Designing a nanobody against a phage terminase small subunit

The binder covered a surface made of several helices, a pair of short strands and the C-terminal tail of its target, a P27-family phage terminase small subunit from Lactobacillales.

Target sequence: MVSKKELSNTPPDYLTKNARYMWRRLVPLLKENSITNSLDKTMIESFCINYHTLRMGYDSVAKDGVIYVTESGAIKKNPATQVIDVASKNLRAIGAELGLTPMSRAKLLESADDDGDSTSAIEAVKKGGFIK

Starting nanobody, 124 residues: QVQLVESGGGSVQAGGSLRLSCAASGSTSSITAMAWFRQAPGKGREGVAVIRNGKGTNDAVKGRFTISQDNAKNTLYLQMNSLKPEDTAMYYCAAGVYVPDPDDGLLGRFTIYWGQGTQVTVSS

The predicted pose of the binder on its target:
Amino acid sequence: MVSKKELSNTPPDYLTKNARYMWRRLVPLLKENSITNSLDKTMIESFCINYHTLRMGYDSVAKDGVIYVTESGAIKKNPATQVIDVASKNLRAIGAELGLTPMSRAKLLESADDDGDSTSAIEAVKKGGFIK
Amino acid sequence: QVQLVESGGGSVQAGGSLRLSCAASGSTSSITAMAWFRQAPGKGREGVAVIRNGKGTNDAVKGRFTISQDNAKNTLYLQMNSLKPEDTAMYYCAAGVYVPDPDDGLLGRFTIYWGQGTQVTVSS
């Protein structure tokens, strides 16, 4: 357990990519939130890692689709859909334990890509529809 | 919610052809892919063909079956040619759908909707 005053805004070195991004957004929010006076660093790390996992899952679905063809030619449900589902459930559960309101969690998860050249995998997935 | 209704199944002699249809209704704008699967007695469900972004890929039966969609966008087809007795199975239409969470756009879920199936029986 660590106090809010002991939390560094700098992510631990072993967190990478989207996990580091989420740490930098999550920790300041937790410091502002009076409900989280004592925090488990492991819960914070787990939230950030699950966010990273969620983003990787969306990347896979955007690339390969919900139903995809494997290299062997088989047609299968993309296992990344299960990865997204599990990560989503974990983010809700850990967020609640960290004292995040639904609005605060939604704001944290609403991040846009900083790269203006690429379409967000999340937006590509949400666009939906089947076309010729 | 998405509803899928298959039709066009039936009995045919080996070497014959059938065309299966799958009518999609409900929240069809959320469909990101559609596919045909089949399940023979005593076997697991296997994929036959998939269409994603308007392009059909892979048929499990080496060029005998062709997946397509018509201009109405809500109907999927499977053209089945040179049918063999081993093609006897229940054929299912499937739709991959993204269901957004009302509170969190990132925390939606993916669902596969299945039709009730249409029987294809190929006699020797």

All structures and effects described here came from computational prediction of the interface, and none was measured. Residues are numbered sequentially along each chain, without an antibody numbering scheme. Each variant was made by mutating the current lead, initially the starting nanobody, and was compared with it.

1. V50->F, in CDR2, was predicted to diminish binding. The valine had rested against I67 and I75 on the target's strands, whereas the phenylalanine variant could not be placed reliably on the target. A ring was probably too bulky for a space that suited a small, branched side chain. The starting design remained the current lead.

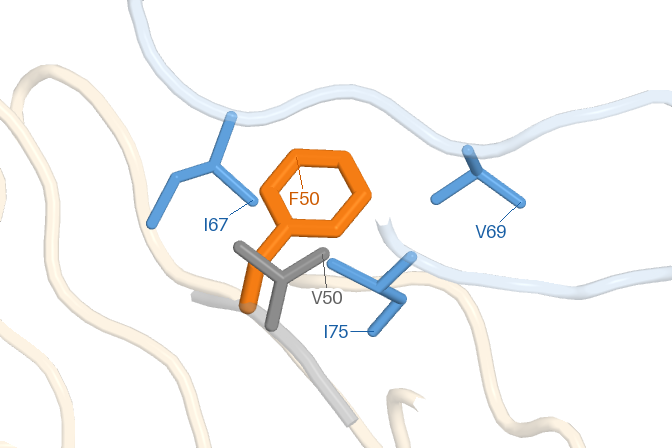
V50->F beside target I67, V69 and I75, with the old side chain gray, the new one orange and target residues blue. These views use one predicted model apiece and draw its polar contacts as dashes; the discussion ignores those that don't recur across predictions.

2. L106->G, in CDR3, left predicted binding about the same. The leucine had touched target L54, L109 and I122 and made a backbone hydrogen bond to Y58; glycine had only a backbone bond to target K126. Binder D103 gained a backbone bond to target R105, but other packing was lost and binder R109 approached the like-charged target R92. The new bonds may have offset these costs. The mutation was not kept.

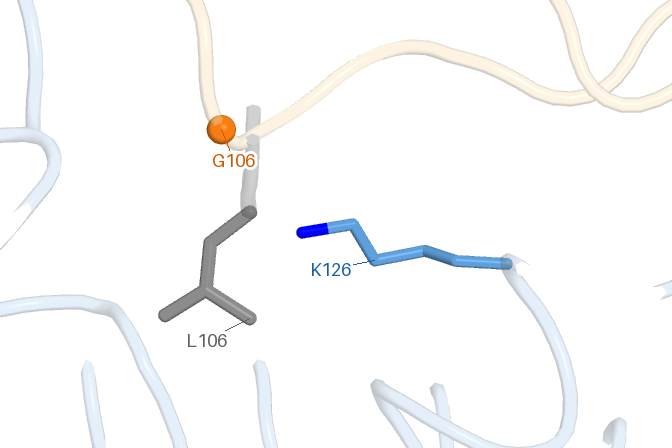
L106->G near target K126, with the old binder laid onto the new pose.

3. Together, the CDR3 mutations Y98->F and L106->F were predicted to boost binding. F98 gave up the tyrosine's hydrogen bond to target Y58 and its contact with V125, but still lay against Y58 and K126. F106 kept the leucine's contacts and also reached target Y51 and S118, while binder G105 and G108 gained backbone bonds to target K126 and S88, respectively. Fuller coverage of a largely hydrophobic patch is a plausible reason, though neither mutation was tested alone. This variant became the current lead.

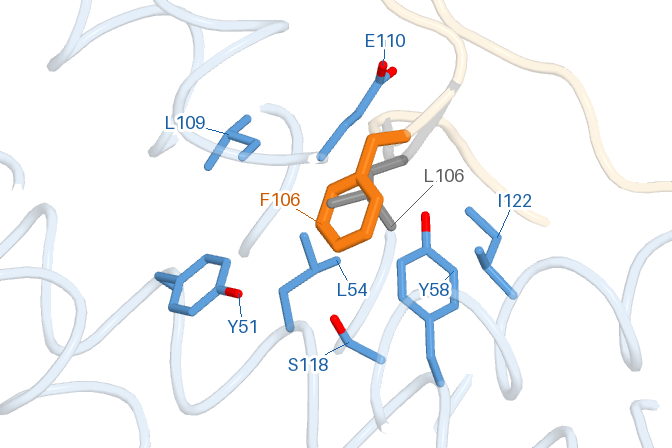
L106->F among target Y51, L54, Y58, L109, S118 and I122.

4. F106->P was predicted to diminish binding sharply. The phenylalanine's packing and its backbone bond to target Y58 gave way to a complex too uncertain to interpret. Since glycine had been tolerated here earlier, loss of bulk seems an incomplete explanation. Proline also restricts the backbone and lacks an amide hydrogen, which may have disrupted the loop. The current lead stood.

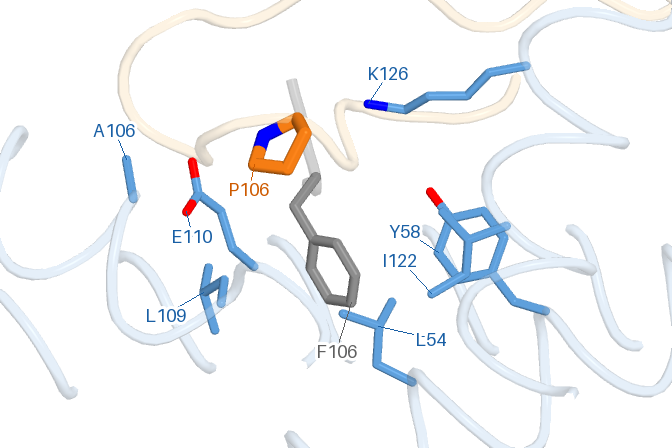
F106->P with target L54, Y58, L109 and I122 nearby.

5. Combining I31->R in CDR1 with F98->P and D103->E in CDR3 caused a large drop in predicted binding. I31 had leaned on target F130 and shared a backbone bond with G129, F98 had met target Y58 and K126, and D103 had touched target P102. No dependable binding geometry emerged for the variant. A charge beside F130 or a proline in CDR3 could each have hurt, but the effects could not be separated, and all three mutations were dropped.

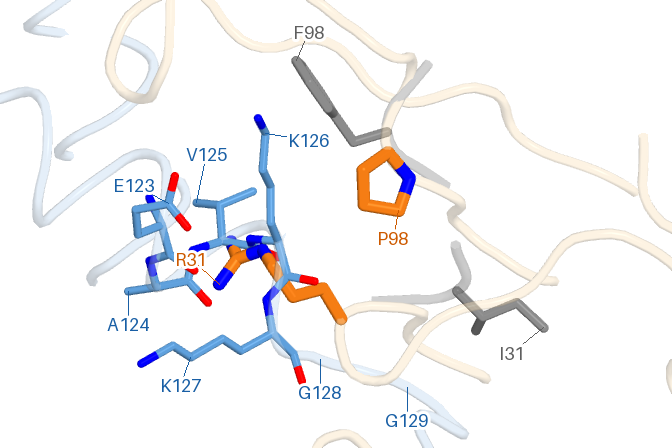
I31->R and F98->P near target E123 to G129, with the variant laid onto the earlier design's pose.

6. G54->Y in CDR2, with F106->Y and F110->W in CDR3, was predicted to diminish binding. Position 54 went from no stable contact to grazing target V69. W110 kept the phenylalanine's partners, target V61, V66, T81, I84 and V125, and added Y58, which binder F98 no longer touched. Y106 retained target L109, I122 and the backbone bond to Y58, but lost Y51, L54 and S118. The extra hydroxyl or the larger ring at 110 may have disturbed the fit; the set was discarded without isolating a cause.

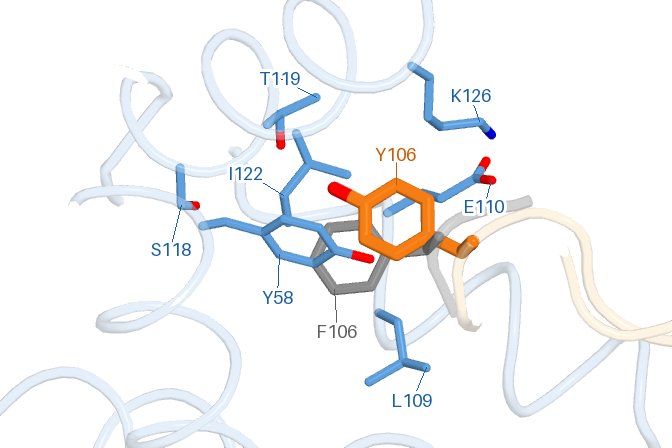
F106->Y near target Y58, L109, S118 and I122.

7. The CDR2 mutation N53->D was predicted to boost binding. Asparagine had only brushed target K127 and G128, and aspartate made no lasting contact, so the contacts did not explain the gain. Longer-range attraction to the lysine-rich end of the target is one possibility. D53 was carried forward in the new current lead.

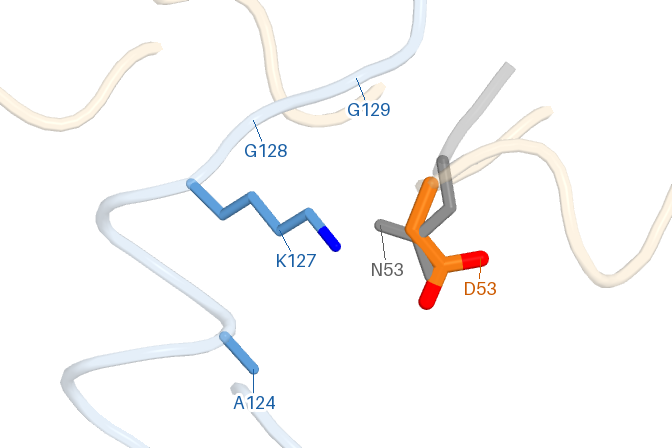
N53->D near target A124, K127, G128 and G129.

8. Predicted binding was essentially unchanged by G96->A, in CDR3. The added methyl group turned a glancing contact with target V66 and I67 into proper packing, while binder R52 lost its hydrogen bond to the backbone of target K63. The two changes may have cancelled out, and the current lead kept its glycine.

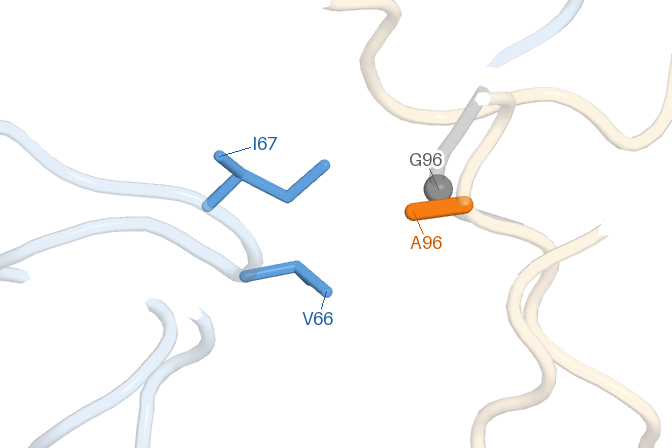
G96->A beside target V66 and I67.

9. G108->Y, also in CDR3, was predicted to diminish binding greatly. Glycine had made a backbone hydrogen bond to target S88, and with tyrosine the nanobody had no well-defined position on the target. The loop probably ran too close to that helix to admit a ring. The mutation was set aside.

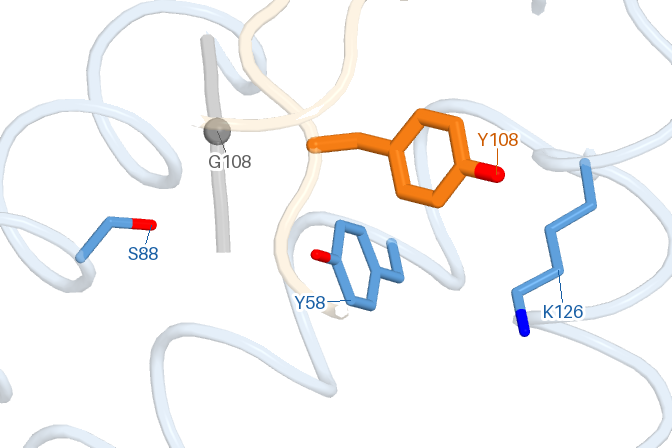
G108->Y near target Y58, S88 and K126.

10. With G108->V, predicted binding fell steeply. Here too, an arrangement that included the backbone bond to target S88 gave way to an unreliable model. That even valine was not tolerated suggests that the site had little room for a side chain, or needed backbone angles that favor glycine. The current lead was unchanged.

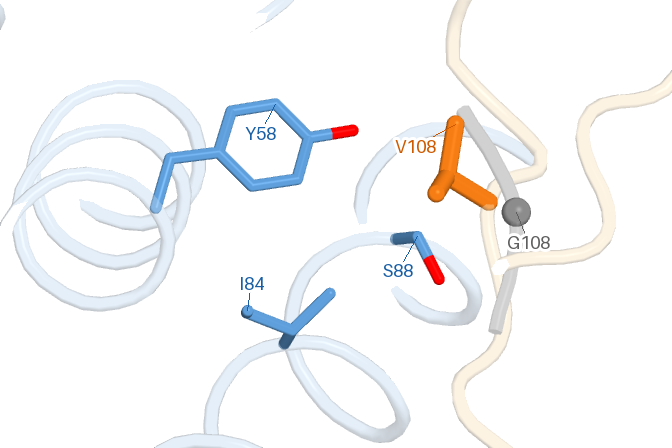
G108->V near target Y58, I84 and S88.

11. A33->Y in CDR1, R52->G in CDR2 and G108->D in CDR3 were jointly predicted to diminish binding severely. A33 had lightly touched target I67, and R52 had lain along target D64 and G65 while bonding to the backbone of K63 and D64. The variant yielded no credible complex. Losing G108 could have been enough, given variants 9 and 10, so little could be learned about the other two mutations. None was retained.

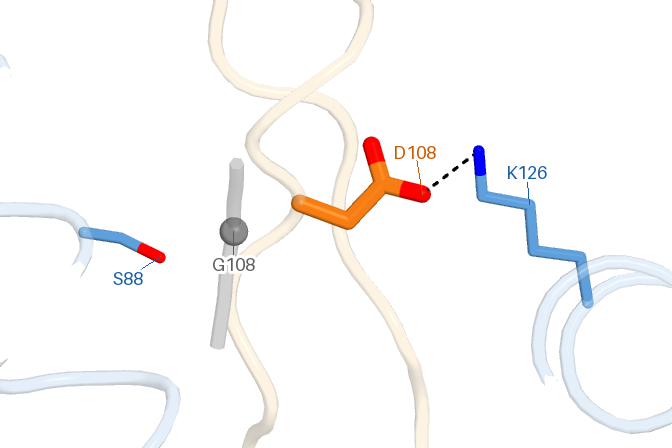
G108->D near target S88 and K126.

12. Pairing S29->D in CDR1 with L107->G in CDR3 brought a large decline in predicted binding. Position 29 lost only a faint contact with target I131. L107, however, had nestled among target S88, L91, R92, R105 and L109, whereas glycine merely skimmed Y58 and S88; binder F106 also lost packing against target Y58. Removing the leucine was the likelier cause, although this pair could not establish that. The current lead stayed.

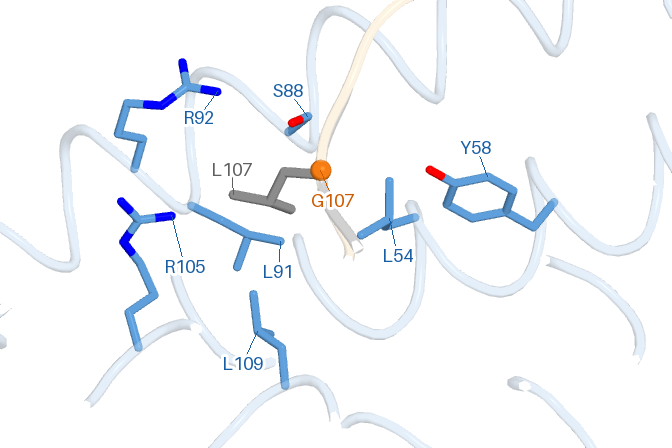
L107->G among target Y58, S88, L91, R92, R105 and L109.

13. A33->N, R52->H and G96->A, one in each CDR, were together predicted to boost binding. N33 replaced a slight touch on target I67 with a hydrogen bond to its backbone. H52 still lay against target D64 and G65, but bonded to the backbone of A62 and G65 instead of K63 and D64. A96 settled against target V66 and I67, and binder T32, F37 and T57 gained contacts with target V125, I75 and V69, respectively. Because G96->A alone had been neutral, the gain probably required at least one of the other mutations. All three entered the current lead.

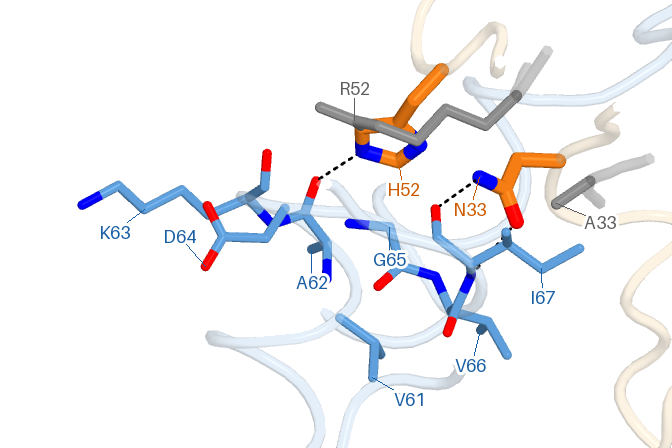
R52->H and A33->N along target V61 to I67.

14. On its own, L107->N was predicted to diminish binding. Asparagine touched and hydrogen-bonded to target S88 but abandoned L91, R92, R105 and L109. Binder D101, D103 and D104 also lost packing, although binder F110 gained a backbone bond to target K77. In keeping with variant 12, the site appeared to need a hydrophobic side chain, for which new hydrogen bonds were a poor substitute. Leucine was retained.

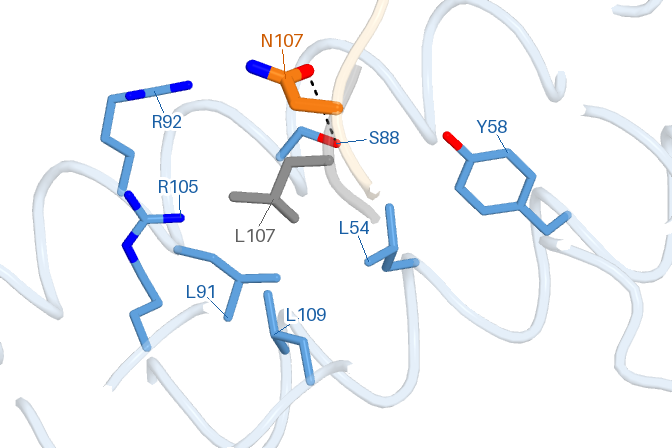
L107->N among target S88, L91, R92, R105 and L109.

15. H52->F in CDR2 with D104->V in CDR3 made no clear difference to predicted binding. F52 lost the histidine's hydrogen bonds but lay against target A62, D64, G65 and G128. V104 gave up a salt bridge to target R105, escaped the like-charged E110, and touched R105, A106 and L109. Added packing and reduced repulsion may have balanced the lost polar bonds. Neither mutation was adopted.

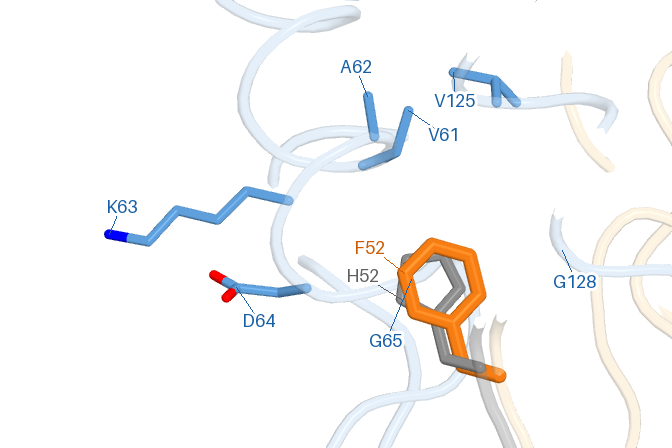
H52->F near target A62, D64, G65 and G128.

The best design overall was variant 13, carrying A33->N, R52->H, N53->D, G96->A, Y98->F and L106->F. Its interface was modelled with confidence, and its predicted binding was far stronger than that of the starting nanobody.

Final sequence: QVQLVESGGGSVQAGGSLRLSCAASGSTSSITNMAWFRQAPGKGREGVAVIHDGKGTNDAVKGRFTISQDNAKNTLYLQMNSLKPEDTAMYYCAAAVFVPDPDDGFLGRFTIYWGQGTQVTVSS

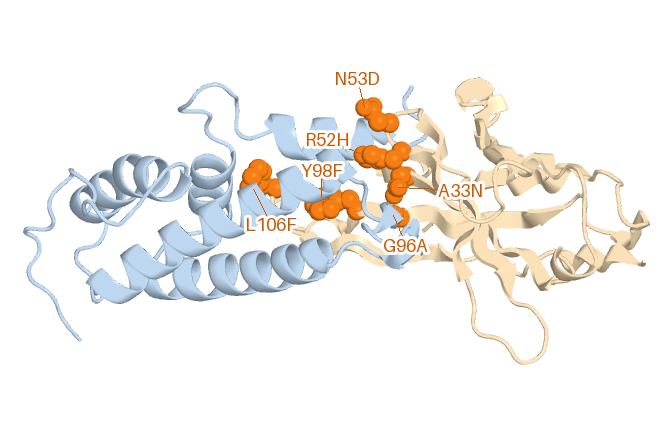
The final complex, with the target pale blue, the binder pale orange and side chains that differ from the start as orange spheres.

The predictions favored an interface carried mainly by CDR3 on the target's helices. They preferred leucine at binder position 107, against target L91 and L109, and glycine at 108, beside target S88. The best design placed phenylalanines at 98, 106 and 110 around target Y58, with F106 reaching target L54 and I122 and F110 meeting V61 and I84. Binder D101 and D104 paired with target R92 and R105, though the second salt bridge appeared replaceable.

Around the target's strands, the predictions favored a compact hydrophobic V50 against target I67 and I75, and the combination of binder N33, H52 and A96, whose polar members bonded to the target backbone. Aspartate was preferred at binder position 53 despite making no steady contact, and binder I31 and M34 covered target F130. The changes to avoid, on these predictions, were a bulky ring at 50, proline at 106, a small or polar residue at 107, and any of the tested replacements for glycine at 108.